Client: One residue stands out at this site: a tryptophan, the only one in the target chain, sitting in a loop between helices. The target is a putative DNA-binding protein from Synergistota, and the binder is a nanobody. Both chains are numbered straight through from their first residue, not by an antibody scheme.
Target sequence: MASHETLESRVRRGRLYDLYRMVLTEKQRQAYELHDLEDWSLSEVARTLEVSRQGAHDLVLRARERLDTLEGQLGVEGRERARRVRHGAMRGLLESFRSSLPEAFAAEMDRLLGEEDEDSEEGSGESGTARPFEMDLKEDRHV
Starting nanobody: QVQLQESGGGLVQAGGSLRLSCAASGNISSIYAIGWYRQAPGKEREFVAAIFREGGTNYADSVKGRFTISRDNAKNTVYLQMNSLKPEDTAVYYCASRGQSYWGQGTQVTVSS

The two are predicted to dock like this:
Amino acid sequence: MASHETLESRVRRGRLYDLYRMVLTEKQRQAYELHDLEDWSLSEVARTLEVSRQGAHDLVLRARERLDTLEGQLGVEGRERARRVRHGAMRGLLESFRSSLPEAFAAEMDRLLGEEDEDSEEGSGESGTARPFEMDLKEDRHV
Amino acid sequence: QVQLQESGGGLVQAGGSLRLSCAASGNISSIYAIGWYRQAPGKEREFVAAIFREGGTNYADSVKGRFTISRDNAKNTVYLQMNSLKPEDTAVYYCASRGQSYWGQGTQVTVSS
Repeated sequence: MASHETLESRVRRGRLYDLYRMVLTEKQRQAYELHDLEDWSLSEVARTLEVSRQGAHDLVLRARERLDTLEGQLGVEGRERARRVRHGAMRGLLESFRSSLPEAFAAEMDRLLGEEDEDSEEGSGESGTARPFEMDLKEDRHV
Repeated sequence: QVQLQESGGGLVQAGGSLRLSCAASGNISSIYAIGWYRQAPGKEREFVAAIFREGGTNYADSVKGRFTISRDNAKNTVYLQMNSLKPEDTAVYYCASRGQSYWGQGTQVTVSS
């Protein structure tokens, strides 16, 4: 029953949240983390946050709307995804022709593509890189 | 994708303390929230405490002021410090990070009077 689409959707939700969570209130962040990211039922979220089930649903809905609005305005996740696809295509092309290329050229391409890999991992966390758990920004105000 | 394993349970006298551990098989920083739950014989499983990646905690009313949940990222572990234990805290304790469909064996806590 698990599908490839379901996993990708969950990864995307995590990326959007990590990019934009500062625009959410503390309760919106907690509700979204429990429900959309950790797969808790709305009843469990409501009990944990001491709100009604409808309150929990509203927190999740509001969080989704704010994240989607900000991605619609800024497009950071979409651009990072597009950049990863292009980088992978470039790396594939280099590997296809490597034996026909001068060693110095291939080495410089490896270096340049390695820099893009580091930038992509730092900027997007695309490789499933864990984020530090001590988010000292626990009071997330829109500053 | 990250598995959690409970440990640290045991027998303790009322008024005593005990620390439970919830060890993660992968990087705990990738987990957005971890909760502790307990189930006494013949009763439904109930919420005890939760810790969120963004820094918040929440506790059931029955344990507020006595239990503290905390996290040590270097050890990849979440702890539940249980102080001033009462016989009614006797239960099997579980930690969880993804939906409540699958529960491990848990760790038994028994508080004698």
That tryptophan is Trp40, with acidic Glu38, Asp39 and Glu44 close by in sequence. What is our evidence?

Consultant: Structures and binding effects here are all computed estimates, and no experiment has tested them. The starting nanobody also has no reliable modelled placement on the target, so its own contacts can't be described.

Client: The first round is Ser97 to Asn, in CDR3 of the binder. We can't say what Ser97 touched. Does the substitution cost us anything in binding to the target?

Consultant: No cost; predicted binding holds about level, and Ser97 stays. In the model, the backbone of Asn97 hydrogen-bonds to the target's Trp40. The backbone makes that contact, so it says little about the new side chain.

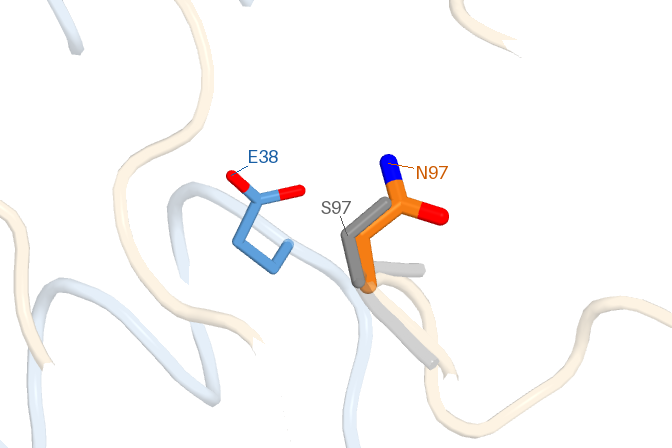
Ser97 to Asn in close-up, with the old side chain gray, the new one orange and the target's Glu38 blue. These views use one predicted model apiece and draw its polar contacts as dashes; only those that persist from model to model count as bonds in the text.

Client: Next is Tyr59 to Asn, at the end of CDR2, again with no dependable contacts for the old residue. What's the binding outcome?

Consultant: No meaningful shift is predicted, so Tyr59 stays. Asn59 has no lasting contact with the target, which may be why swapping an aromatic ring for a small polar group matters little here.

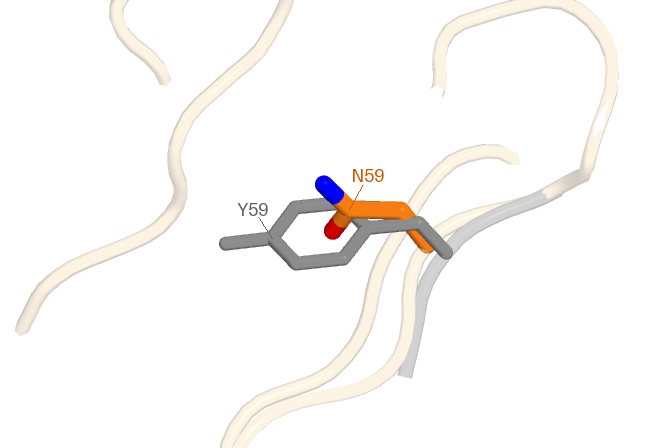
Tyr59 to Asn, with the old binder laid onto the new pose and no target residue close enough to be drawn.

Client: Now Tyr32 to Leu in CDR1. The old contacts are still unknown. Should I expect it to boost binding?

Consultant: No, expect a decline; the prediction is plainly worse, and Tyr32 stays. Leucine gives up the ring and the hydroxyl, but the variant has no trustworthy placement either, so the contacts can't explain the drop.

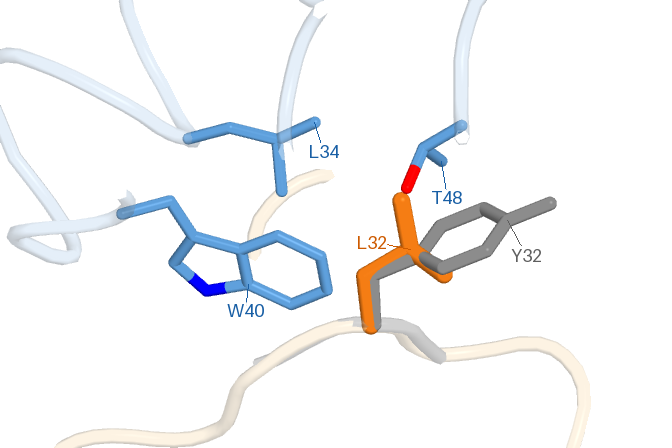
Tyr32 to Leu, with the old binder laid onto the new pose and the target's Leu34, Trp40 and Thr48 drawn.

Client: Gly99 to Ser, in CDR3. Glycine has no side chain to offer, and its surroundings are unclear. Tell me if this compromises binding.

Consultant: No, predicted binding is intact, though no better, so Gly99 stays. Ser99 hydrogen-bonds to the target's Glu38 through both its backbone and its side chain. Such polar contacts may merely replace ones with water, leaving little net gain.

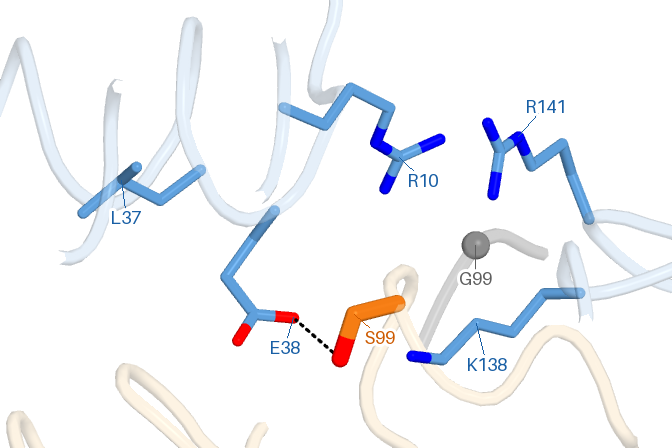
Gly99 to Ser, with the old binder laid onto the new pose and the target's Arg10, Leu37, Glu38, Lys138 and Arg141 drawn.

Client: Gly35 to Asp comes next, at the end of CDR1, with no known contacts beforehand. Does it cost us anything?

Consultant: Yes, some binding is predicted to be lost, and Gly35 stays. No reliable placement emerges to show why. One possibility is that a charged side chain is poorly tolerated where glycine had none.

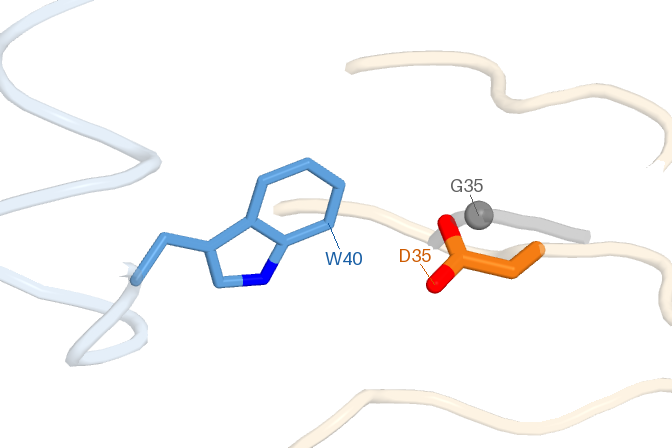
Gly35 to Asp in close-up, with the target's Trp40 drawn.

Client: Back to CDR3 for Gly99 to Arg, a far larger change than serine at the same spot. The glycine's contacts remain unknown. What's the binding outcome?

Consultant: A reduction, by the prediction, so Gly99 stays again. Arg99 has no dependable modelled contacts. Since serine held level here, bulk is a plausible culprit, though charge changed too.

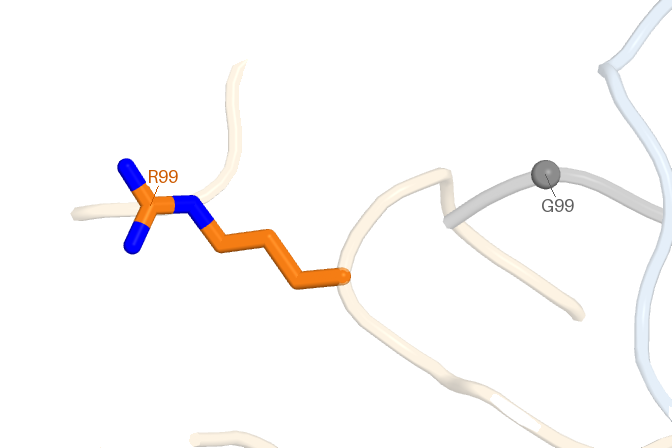
Gly99 to Arg, with the old binder laid onto the new pose and no target residue close enough to be drawn.

Client: Ala33 to Pro, in CDR1, also starts without a known contact. Should I expect a boost?

Consultant: No, expect a decline; the model ranks it worse, and Ala33 stays. Proline stiffens the backbone, which may not suit this loop, but without a reliable placement that is only a guess.

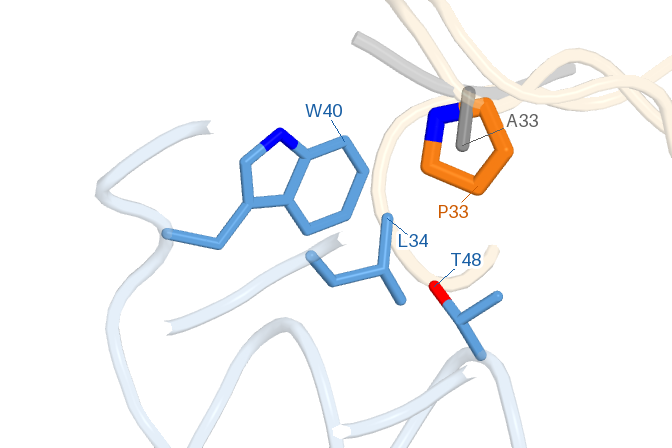
Ala33 to Pro, with the old binder laid onto the new pose and the target's Leu34, Trp40 and Thr48 drawn.

Client: In CDR2, Asn58 to Phe swaps a small polar side chain for a large aromatic one. Asn58's contacts are undefined. Tell me if it compromises binding.

Consultant: It doesn't; it is predicted to strengthen it, and Phe58 is carried forward. The ring rests against Gln30, Thr48 and Leu49 of the target. A broad greasy surface probably suits this patch, Leu49 especially, better than a short amide.

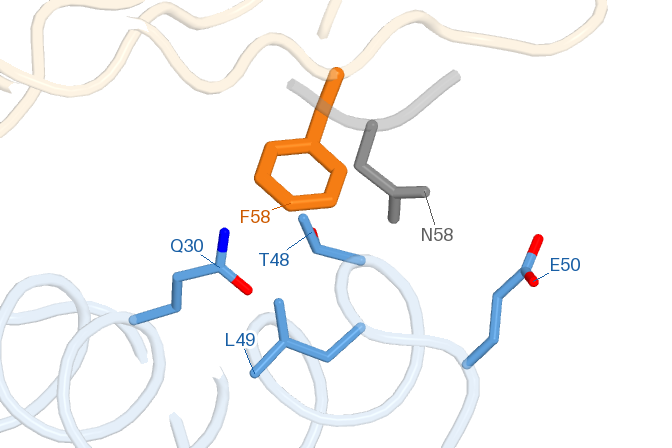
Asn58 to Phe in close-up, with the target's Gln30, Thr48, Leu49 and Glu50 drawn.

Client: With Phe58 in place, contacts can be read. Glu54, in CDR2, forms a salt bridge with the target's Arg21 but also sits near Glu33, another negative charge. Does Glu54 to Gln cost us anything?

Consultant: Yes, predicted binding drops, and Glu54 stays. Gln54 hydrogen-bonds to Tyr17, Arg21 and Glu33 and lies against Arg21. It eases the clash of like charges, but losing the attraction to arginine likely costs more.

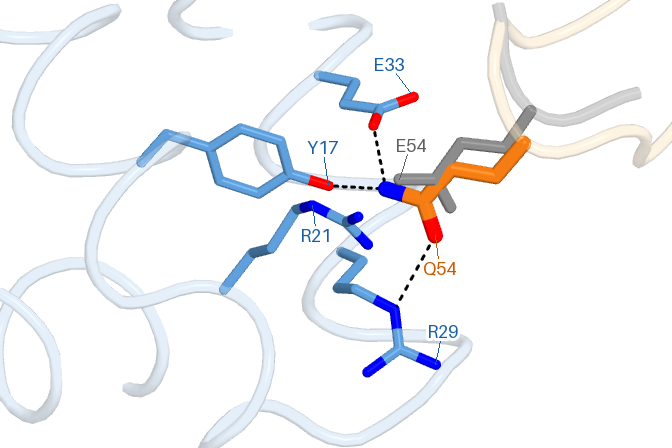
Glu54 to Gln in close-up, with the target's Tyr17, Arg21, Arg29 and Glu33 drawn.

Client: Phe52, also in CDR2, lies against Gln30, Glu33 and Leu34 of the target. What's the binding outcome of Phe52 to Ile?

Consultant: An improvement is predicted, and Ile52 is carried forward. It keeps Gln30 and Leu34 but loses Glu33, while the whole binder shifts. A compact aliphatic group may fit better than a ring, though the contacts alone don't account for the gain.

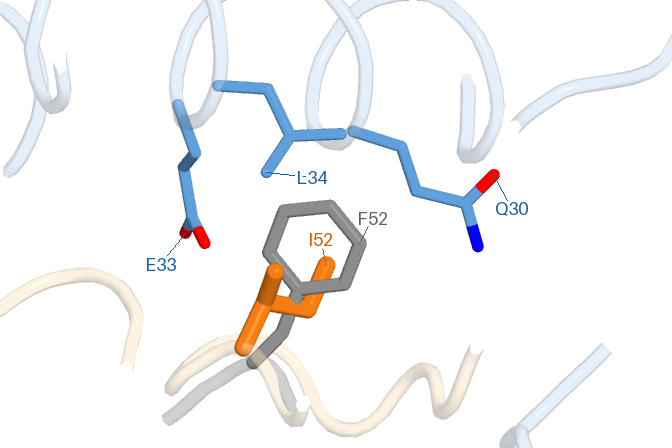
Phe52 to Ile, with the old binder laid onto the new pose and the target's Gln30, Glu33 and Leu34 drawn.

Client: Ala50 opens CDR2 and presses its small methyl group against Trp40. Should I expect Ala50 to Ile to boost binding?

Consultant: Yes, a boost is likely by the prediction, and Ile50 is carried forward. It reaches Leu34 and Glu38 as well as Trp40. The pose shifts, and Tyr32 loses contacts with Tyr17, Glu33 and Glu38, but the larger greasy surface beside Leu34 and Trp40 probably outweighs that.

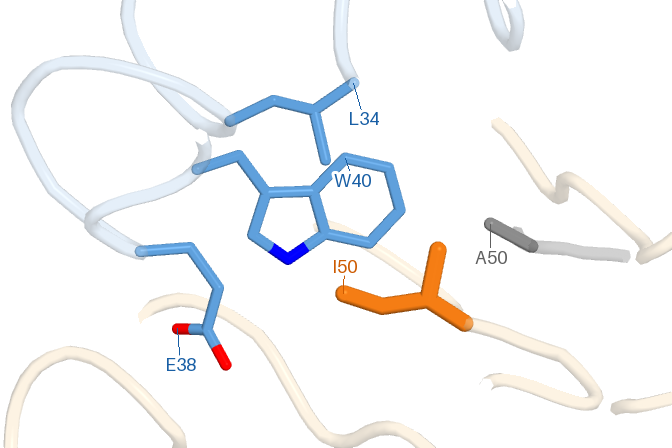
Ala50 to Ile in close-up, with the target's Leu34, Glu38 and Trp40 drawn.

Client: Ala33 returns, this time as Ala33 to Asn. In the best design so far, the alanine rests against Glu38. Tell me if this compromises binding.

Consultant: No, predicted binding is intact but not improved, so Ala33 stays. Asn33 only grazes Glu33 and Glu38. The pose moves and Ser29 of the binder gains Pro132, yet the polar side chain seems to bring no firm contact of its own.

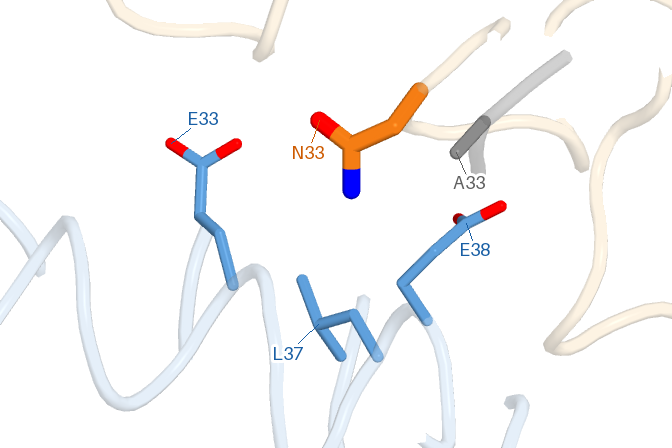
Ala33 to Asn in close-up, with the target's Glu33, Leu37 and Glu38 drawn.

Client: Tyr32 to Leu is tried again, now alongside Phe58, Ile52 and Ile50. Tyr32 hydrogen-bonds to Asp18 and to the backbone of Gly14, and lies against Gly14, Asp18 and Leu37. Does losing it cost us anything?

Consultant: No, the model now predicts a gain, and Leu32 is carried forward. That is surprising, because Leu32 has no lasting target contact. The pose shifts: the binder's Arg53 gains Glu33 and Leu37, while Ile52 loses Leu34, Glu54 its salt bridge with Arg21, and Arg98 its packing on Glu38. This tally doesn't explain the gain. The same substitution looked worse in the starting design, so its effect depends on its surroundings.

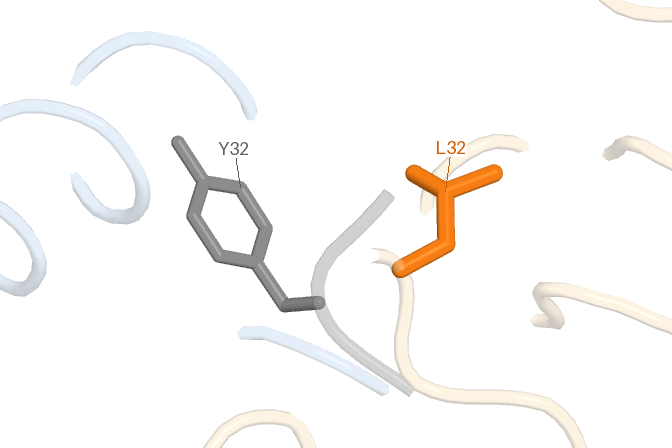
Tyr32 to Leu in the later design, with the old binder laid onto the new pose and no target residue close enough to be drawn.

Client: Ile52 now lies against Gln30 and Glu33. What's the binding outcome of Ile52 to Val, which trims off one carbon?

Consultant: A large reduction is predicted, so Ile52 stays. Val52 keeps Glu33 but loses Gln30, and as the pose shifts, Lys64 of the binder loses its salt bridge with Glu50. The shorter side chain probably fills the spot less well.

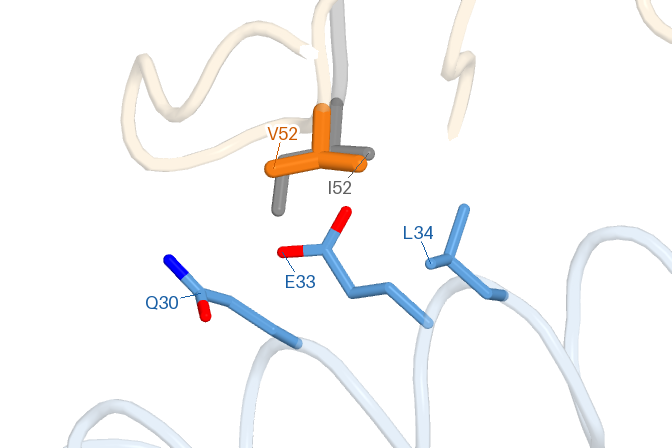
Ile52 to Val in close-up, with the target's Gln30, Glu33 and Leu34 drawn.

Client: Ser97, in CDR3, makes only slight contact with Glu38. Should I expect Ser97 to Val to boost binding?

Consultant: No, expect a steep decline, by the prediction; Ser97 stays. The variant loses any dependable placement. So slight a contact can't explain so large a drop, though a greasy side chain may simply suit this polar spot badly.

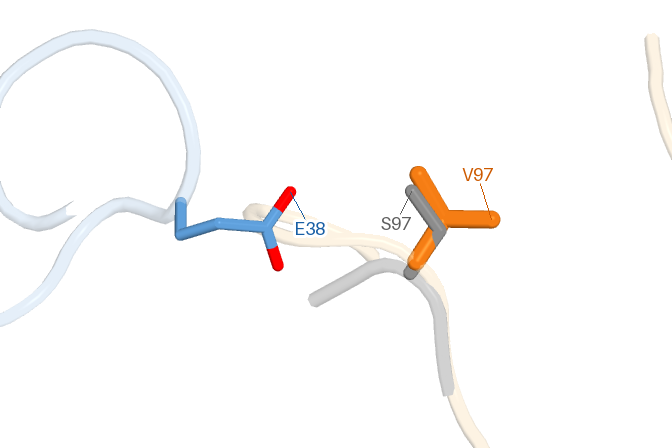
Ser97 to Val, with the variant laid onto the earlier design's pose and the target's Glu38 drawn.

Client: Its neighbor Arg98 does much more. It forms a salt bridge with Glu44, hydrogen-bonds through its side chain to the backbone of Asp39 and through its own backbone to Glu38, and lies against Trp40. Tell me if Arg98 to Val compromises binding.

Consultant: Yes, predicted binding is badly compromised, and Arg98 stays. No reliable placement survives. Valine has neither the charge to pair with Glu44 nor a polar group to reach Asp39, which probably accounts for much of the loss.

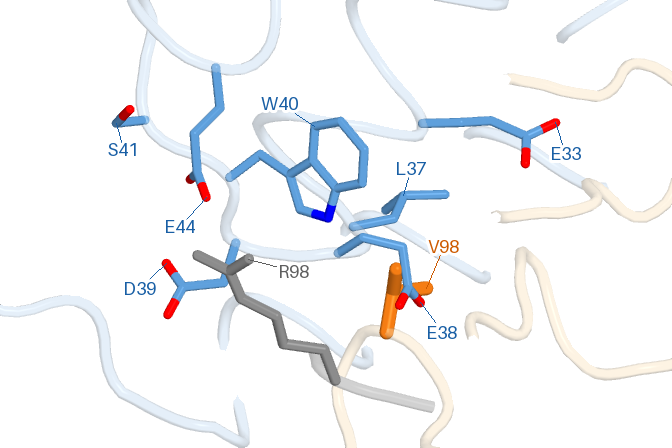
Arg98 to Val, with the variant laid onto the earlier design's pose and the target's Glu33, Leu37, Glu38, Asp39, Trp40, Ser41 and Glu44 drawn.

Client: Arg53, in CDR2, has a salt bridge with Asp18, a backbone hydrogen bond to Glu33, and packing on Glu33 and Leu37. Does Arg53 to Asn cost us anything?

Consultant: Yes, a large loss of binding is predicted, and Arg53 stays. Asn53 keeps only the backbone hydrogen bond to Glu33, and the pose shifts. A short, neutral side chain can't replace arginine's charge beside Asp18.

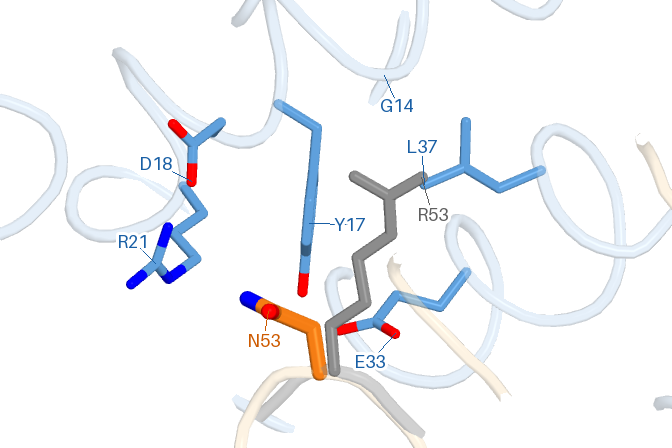
Arg53 to Asn in close-up, with the target's Gly14, Tyr17, Asp18, Arg21, Glu33 and Leu37 drawn.

Client: Where does that leave us?

Consultant: The best design overall carries Leu32, Ile50, Ile52 and Phe58, and it is predicted to bind far better than the start.
Final nanobody: QVQLQESGGGLVQAGGSLRLSCAASGNISSILAIGWYRQAPGKEREFVAIIIREGGTFYADSVKGRFTISRDNAKNTVYLQMNSLKPEDTAVYYCASRGQSYWGQGTQVTVSS

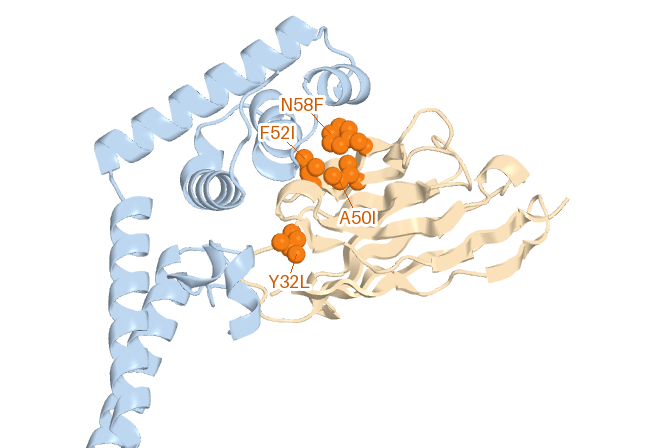
The whole final complex, with the target pale blue, the binder pale orange and the side chains that differ from the start shown as orange spheres.

Client: So what does this target want from a binder?

Consultant: The predictions favor greasy side chains of the right size along CDR2. Phe58 covers Gln30, Thr48 and Leu49; Ile50 covers Leu34 and Trp40; Ile52 meets Gln30 and Glu33, and it outranks both phenylalanine and valine there. Two framework residues, Tyr37 and Phe47, also meet Trp40.

Around that core, charges should oppose the target's. Arg98 answers Glu44 and Arg53 answers Asp18, and replacing either is predicted to be very costly. Glu54 pairs with Arg29 in the final model, having paired with Arg21 earlier, and its neutral substitute ranks worse. Lys64 pairs with Glu50, though no round tests it directly.

Client: And what should I avoid?

Consultant: Avoid valine at 52, 97 or 98, and a short neutral side chain at 53. Position 99 tolerates serine but not arginine, and position 33 accepts asparagine but not proline. Aspartate at 35 also looks unfavorable. Be less sure of verdicts reached in the starting design, which had no reliable placement: leucine at 32 went from worse to better once the CDR2 changes were in. It is worth retesting such substitutions when the surroundings change.